The target, an Hpt domain-containing protein from Oscillibacter sp., has the sequence: MTLDQFYRAVGGTAAEAAPRLGGADHALRFLRLFPLDDSFPQLSEALGRGDVQTAFRAAHTLKGVAANLGLERLRALASDMTECLRRGDLSGAQARLAETETAYRRVLAALEELK

The starting binder, a nanobody of 126 residues, has the sequence: QVQLQESGGGLVQAGGSLRLSCAASGNISRLGWMGWYRQAPGKERELVASINRLDDTYYADSVKGRFTISRDNAKNTVYLQMNSLKPEDTAVYYCAANRSLLAPLFSPDAEESFYWGQGTQVTVSS

Co-folded model of the target and the binder:
């Protein structure tokens, strides 16, 4: 799978990632580290126990990581959750978790195929 | 809560060296990433160097080969060794930290999720 094919598969764009990270080589380096990032697991765990503050920080971190890597679909989903949590809307964030998890797992699966 | 305390800034002649330190304290057991940003007058804050809990490092192109980031886990401290300093390196240098090992790089929105130090001035004279 090429980098272009990867971004099409996950709903993102290499052009936005590349300028922010100083080029495609830098973007690929950080993409390969993404599976080791625990922002999504932390978000899921915090929502499971109703910890709004921890969930907010995790969702906000996931949004930022996704933005820097050009993962636009994941970024948009994390952004919606972040805004729910900013206003204390735990139920709104919990309602978005399943779709966000699907997007997250799609990124992980696509990275396994990325050369 | 996490507190970051910078030290090591100052005035130095071009070609000289400085070593910045950032000591972390508080709930630090889950810090996955630490980095140094700088902000020169009239410019946006930019990432200079970073290191994560896996010892992966990043350097901005403008400092590659001159700056080295390292950490001492026993002291919960990160260092920025700055060699061959140039007047364009003059800035306030800020330590930053996040639990995520990929903590948002280059994104202004991500700054809300960081822990920040108060900054240390580095001035490089011609």
């Amino acid at each position: 799978m090429t980098l272009d094919q990867f971004y099409r598969a996950v709903g993102g764009t290499a052009a936005e990632a590349a300028p922010r990270l100083g080029g495609a080589d830098h973007a690929l380096r950080f993409l390969r580290l993404f599976p080791l990032d625990d922002s999504f697991p932390q978000l899921s765990e915090a929502l499971g126990r109703g910890d709004v503050q921890t969930a907010f920080r995790a969702a906000h971190t996931l949004k930022g990581v996704a933005a820097n890597l050009g993962l636009e679909r994941l970024r948009a989903l994390a952004s919606d959750m972040t805004e729910c949590l900013r206003r204390g809307d735990l139920s709104g964030a919990q309602a978005r978790l399943a779709e966000t998890e699907t997007a997250y797992r799609r990124v992980l699966a696509a990275l396994e195929e990325l050369k | 809560q996490v507190q970051l305390q910078e030290s090591g800034g100052g005035l130095v002649q071009a070609g000289g060296s400085l070593r910045l330190s950032c000591a972390a304290s508080g709930n630090i057991s889950r810090l996955g990433w630490m980095g140094w940003y700088r902000q020169a007058p009239g410019k946006e804050r930019e990432l200079v160097a970073s290191i994560n809990r896996l010892d992966d490092t990043y350097y901005a192109d403008s400092v590659k080969g001159r700056f080295t980031i390292s950490r001492d886990n026993a002291k919960n401290t990160v260092y920025l060794q700055m060699n061959s300093l140039k007047p364009e390196d003059t800035a306030v240098y800020y330590c930053a930290a996040n639990r995520s090992l990929l903590a948002p790089l280059f994104s202004p929105d991500a700054e809300e999720s960081f822990y920040w130090g108060q900054g240390t001035q580095v001035t490089v004279s011609s």

Numbering is sequential along each chain, not by an antibody scheme. The site on the target is largely helical. It includes hydrophobic residues (Leu21, Phe30, Leu33, Leu36, Val65), acidic ones (Asp37 and Asp38 at a loop-helix junction, and Glu45), and polar or basic ones (Gln42, Arg57, His60, Thr61, Asn68). The starting nanobody, which is the initial working design, cannot be placed on the target reliably. All structures and effects described here come from computation and have not been measured.

## Mutant 1

As a variant of the starting design, R99A/F106I/P108L/S113D is predicted to be a far stronger binder. A defined complex emerges, with CDR3 at the interface. Ala99 rests against target Asp38 and Gln42, Ile106 meets target Val65, and Asp113 hydrogen-bonds to target His60 while lying beside Thr61. Leu108 finds no lasting partner. The small alanine may fit where arginine could not, but no mutation can be credited alone. All four enter the working design.

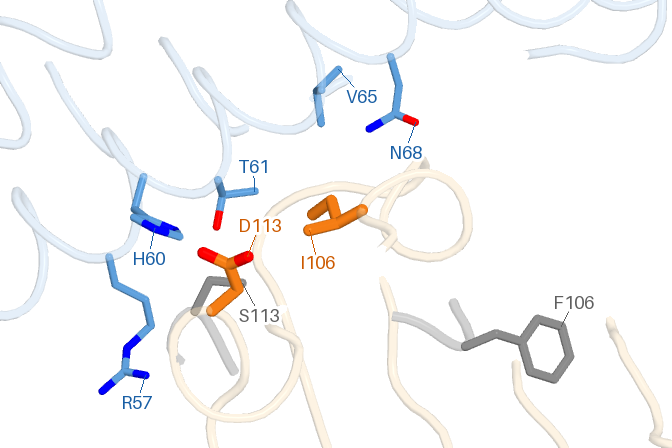
F106I and S113D near target His60, Thr61 and Val65, with the old binder laid onto the new pose (old side chains gray, new orange, target blue). Throughout, dashed lines are the polar contacts of just the one model drawn; only those that persist from model to model count as bonds in the text.

## Mutant 2

Following W33L/R53K/L102F/L105P, the modelled complex is much less stable, and its geometry becomes uncertain. In the working design, Leu102 and Leu105 of CDR3 contact target Leu33 and Phe30, respectively. Arg53 of CDR2 pairs with target Asp38 and hydrogen-bonds to the Leu36 backbone, while Trp33 of CDR1 has no consistent target contact. A bulkier ring at 102 or a backbone-constraining proline at 105 could disturb the hydrophobic fit. The set is discarded.

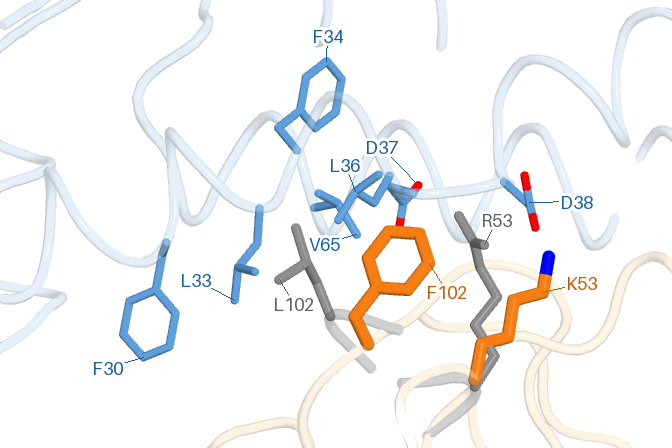
L102F and R53K laid onto the earlier pose, near target Phe30, Leu33, Leu36 and Asp38.

## Mutant 3

For L101D, much weaker binding is computed, with no dependable binding mode. Leu101 of CDR3 lies against target Leu36 and Asp37, and its backbone hydrogen-bonds to the latter. Aspartate removes hydrophobic surface and brings a negative charge next to an acidic residue, both plausible causes. Leucine stays.

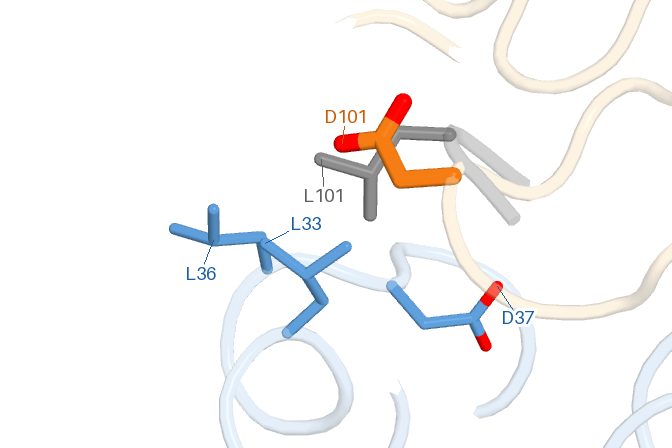
L101D beside target Leu33, Leu36 and Asp37.

## Mutant 4

R53K on its own seems to help predicted binding. Like arginine, Lys53 forms a salt bridge with target Asp38, touches Leu36 and hydrogen-bonds to its backbone. A positive charge on a long side chain suits this acidic edge, but the contacts do not explain the preference for lysine; the binder's Leu101 even loses its backbone bond to target Asp37. R53K joins the working design and is unlikely to have been the liability in mutant 2.

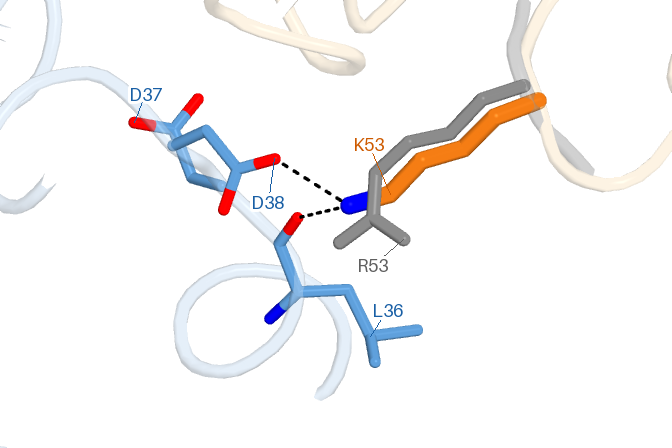
R53K beside target Leu36, Asp37 and Asp38.

## Mutant 5

The variant L54F/S100M/L108F/D113A shows a large loss of predicted affinity. Met100 gives up the serine's hydrogen bond to target Asp37 and lies against Thr61, Gly64 and Val65. Ala113 still touches target His60 but lacks the aspartate's hydrogen bonds to it and Thr61. Phe108 loses the leucine's contact with target Gly64, while Phe54 in CDR2 adds target Leu33 to its Leu36 contact. The nanobody shifts, and the added hydrophobic contact apparently cannot replace the polar anchors. None of these mutations is kept.

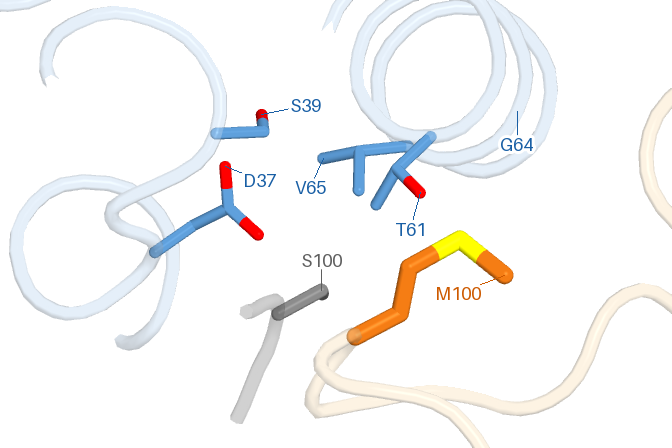
S100M among target Asp37, Ser39, Thr61, Gly64 and Val65.

## Mutant 6

Relative to the working design, L105E is predicted to be a far weaker binder. Leu105 rests on target Phe30, whereas glutamate makes no persistent contact. The binder moves, and Arg30 of its CDR1 loses a salt bridge to target Glu45. Giving up hydrophobic contact with the target's Phe30 ring without replacing it probably costs binding. The working design is unchanged.

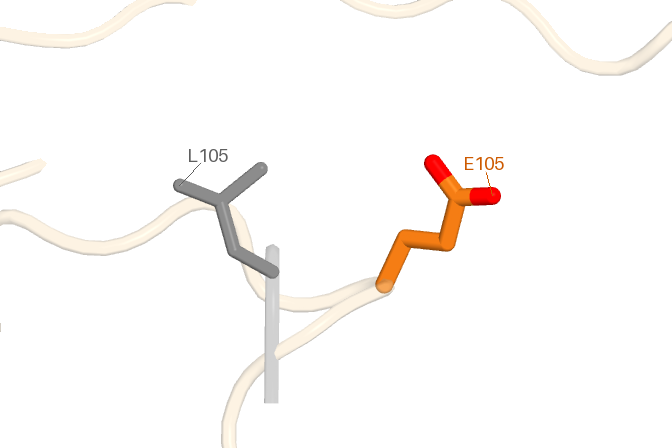
L105E, with the old binder laid onto the new pose and no target residue close enough to draw.

## Mutant 7

With R30S/L105E/I106F, the modelled complex is much less stable. The binder's Ser30 retains none of the arginine's contacts, including the salt bridges to target Asp38 and Glu45, and Glu105 again has no partner. In a shifted pose, Phe106 reaches target Leu21 and Phe30 but abandons Val65 and Asn68, which isoleucine touched. The ring thus covers the patch vacated by Leu105, yet this appears insufficient with the CDR1 charge gone. The combination is set aside.

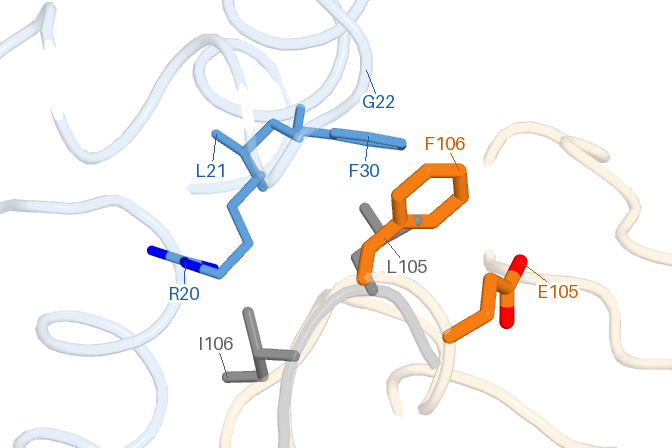
I106F and L105E near target Arg20, Leu21 and Phe30, with the old binder laid onto the new pose.

## Mutant 8

Binding computed for R30S alone is much weaker. The binder's Arg30 extends over target Asp38, Pro41 and Gln42 and pairs with Asp38 and Glu45. Serine manages only to touch and hydrogen-bond to Gln42, and the binder's Ala99 loses its backbone bond to target Asp38. A short, neutral side chain presumably cannot serve this acidic surface, which may also account for much of mutant 7's result. Arginine is retained.

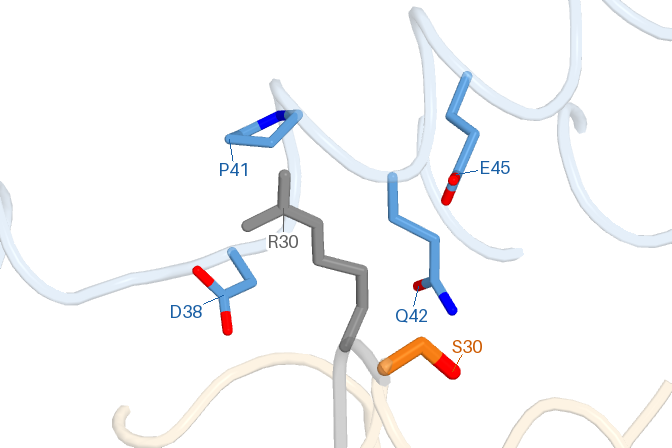
R30S facing target Asp38, Pro41, Gln42 and Glu45.

## Mutant 9

L54R/A99R/L102F/S107G seems to hurt predicted binding severely, leaving the nanobody without a settled position. In the working design, Leu54 touches target Leu36, Ala99 bonds backbone to backbone with target Asp38, Leu102 contacts target Phe30 and Leu33, and the Ser107 backbone bonds to target Asn68. Arg99 also occurs in the starting design and Phe102 in mutant 2, neither of which docks reliably. Crowding is therefore plausible, though neither mutation is isolated. The set is dropped.

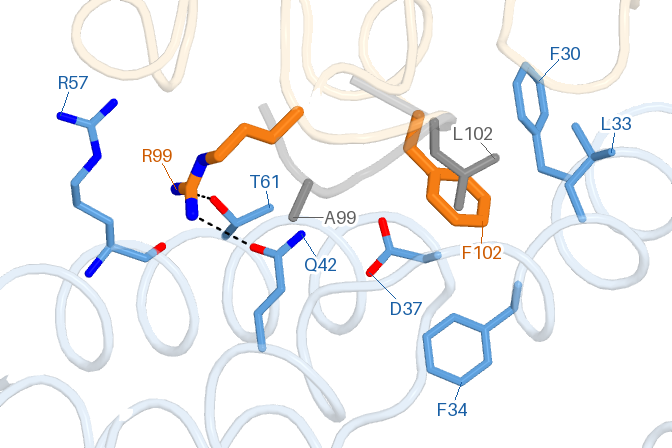
L102F and A99R with target Phe30, Leu33, Asp37 and Gln42.

## Mutant 10

Predicted affinity falls sharply for S107D/F114P/Y115S, and no clear complex is obtained. Tyr115, at the end of CDR3, hydrogen-bonds to target Gln42 and leans on Arg57, which the binder's Phe114 only grazes. Serine probably cannot span that distance. Proline at 114 could also distort the loop, and aspartate at 107 could disturb its backbone bond to target Asn68. Nothing is carried forward.

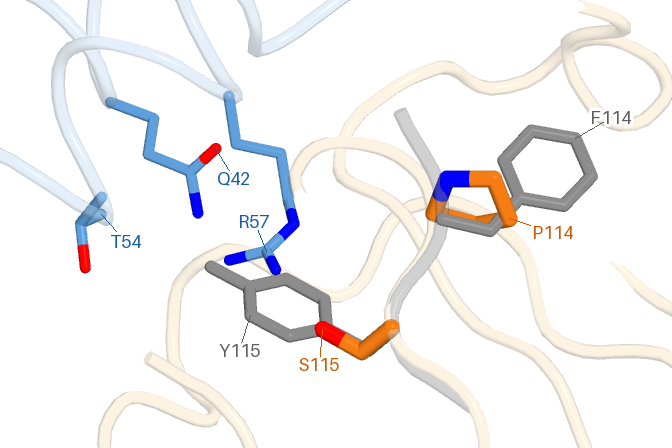
Y115S and F114P laid onto the earlier pose, near target Gln42, Thr54 and Arg57.

## Mutant 11

D56S is predicted to be about as effective a binder as the working design. Neither aspartate nor serine at this CDR2 position maintains contact with the target, consistent with a neutral exchange here. Asp56 remains.

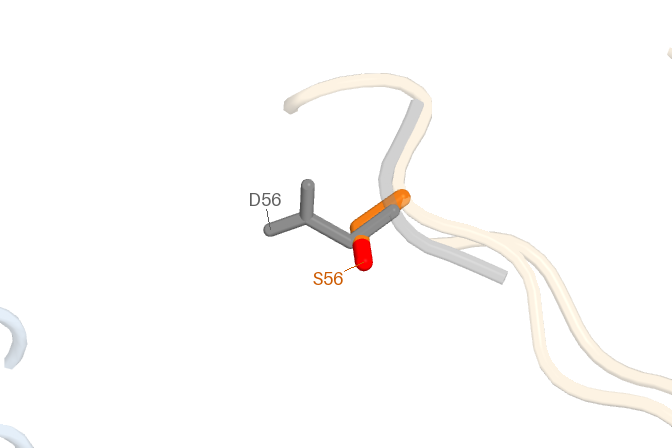
D56S, with no target residue close enough to draw.

## Mutant 12

After Y115Q, the modelled complex is far less stable. Glutamine loses the tyrosine's hydrogen bond to target Gln42 and only brushes Arg57. Elsewhere, the binder's Ala99 loses its backbone bond to target Asp38. Polarity alone appears inadequate: the rigid ring probably both supports the target's arginine and positions the hydroxyl. This agrees with mutant 10, and tyrosine stays.

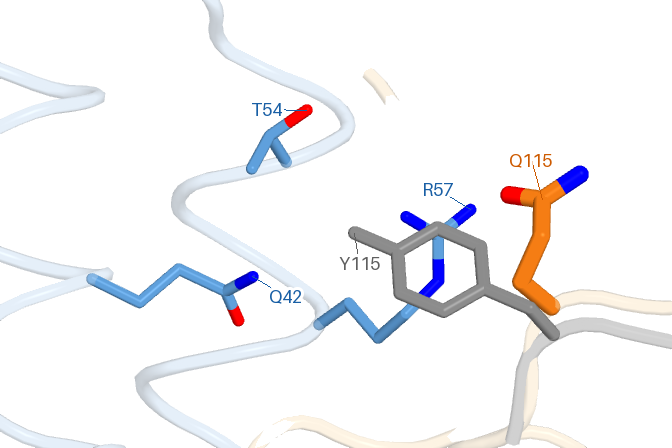
Y115Q beside target Gln42, Thr54 and Arg57.

## Mutant 13

Computation gives much weaker binding for R30K/S100T/L102N, with no trustworthy placement. Lysine keeps the charge of the binder's Arg30 but lacks the broad guanidinium group that pairs with target Asp38 and Glu45. Threonine adds a branch where Ser100 bonds to target Asp37, and asparagine puts a polar group where Leu102 meets target Phe30 and Leu33. Any could contribute, and none is adopted.

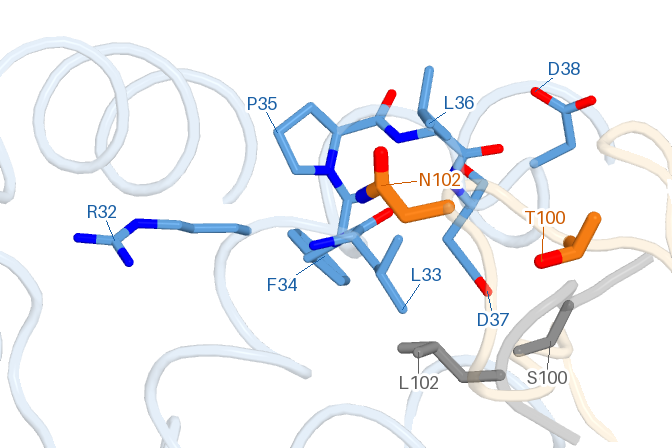
L102N and S100T laid onto the earlier pose, near target Leu33, Phe34 and Asp37.

## Mutant 14

N98S/L105E/I106F seems to improve predicted binding. Ser98 trades the asparagine's hydrogen bond to target Thr61 for a marginal contact, and Glu105 again leaves target Phe30. Phe106, however, now covers target Leu21, Phe30 and Leu69 as well as the isoleucine's partners, Val65 and Asn68, and its backbone bonds to Asn68. The binder's Ser100 gains a hydrogen bond to target Ser39, and the backbones of Leu101 and Leu102 bond to target Asp37.

The ring plausibly takes over the role of Leu105. This mutant differs from mutant 7 only in keeping binder Arg30 and carrying Ser98, so that context matters, although individual contributions are unresolved. All three mutations enter the working design.

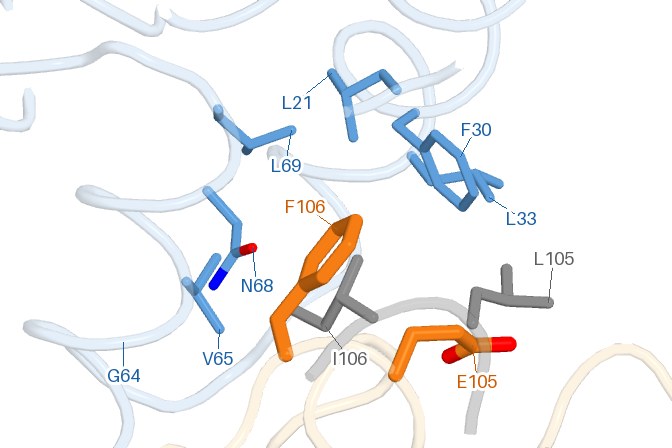
I106F and L105E with target Leu21, Phe30, Val65, Asn68 and Leu69.

## Mutant 15

On the updated working design, D56S brings a large loss of predicted affinity, and the binding mode becomes uncertain. Asp56 still has no regular target partner, so the contacts offer no explanation. The same mutation was neutral in mutant 11, so its effect may depend on the background or reflect uncertainty in the prediction. Asp56 is kept.

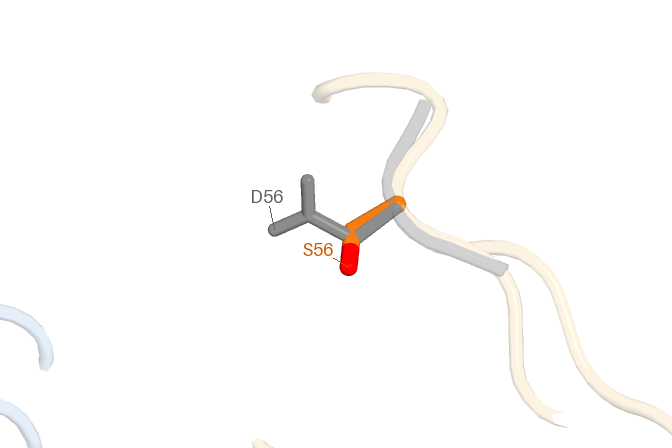
D56S laid onto the earlier pose, with no target residue close enough to draw.

## The resulting interface

Mutant 14 is the best design overall, with a confidently modelled interface and far stronger predicted binding than the start. It carries R53K/N98S/R99A/L105E/P108L/S113D, position 106 having returned to phenylalanine.

Its sequence is: QVQLQESGGGLVQAGGSLRLSCAASGNISRLGWMGWYRQAPGKERELVASINKLDDTYYADSVKGRFTISRDNAKNTVYLQMNSLKPEDTAVYYCAASASLLAPEFSLDAEEDFYWGQGTQVTVSS

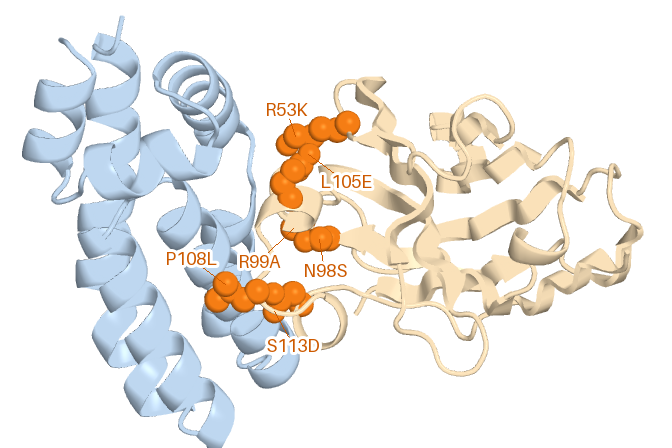
The final complex, with the target pale blue, the binder pale orange and side chains that differ from the start as orange spheres.

The predictions favor a binder that complements both the acidic and the hydrophobic parts of this site. The target's Asp38 and Glu45 call for positive charge, supplied by arginine at binder position 30 and, toward Asp38, lysine at 53. Small residues, Ala99 and Ser100, appear to let CDR3 approach target Asp37 to Ser39 and hydrogen-bond there. Leucines at binder positions 54, 101 and 102 cover the surface around target Leu33 and Leu36, and phenylalanine at 106 spans target Leu21, Phe30, Val65 and Leu69. Further along, the binder's Asp113 bonds to target His60, Glu112 pairs with target Arg86, and Tyr115 links target Gln42 and Arg57.

Single mutations in the models argue against a short neutral residue at binder position 30, an acid at 101, loss of the ring at 115, and removal of Leu105 unless another side chain covers target Phe30. More tentatively, combined mutations argue against bulk at 99 and 100 and against replacing Leu102. Even a position without target contact, such as the binder's Asp56, should not be assumed free to change.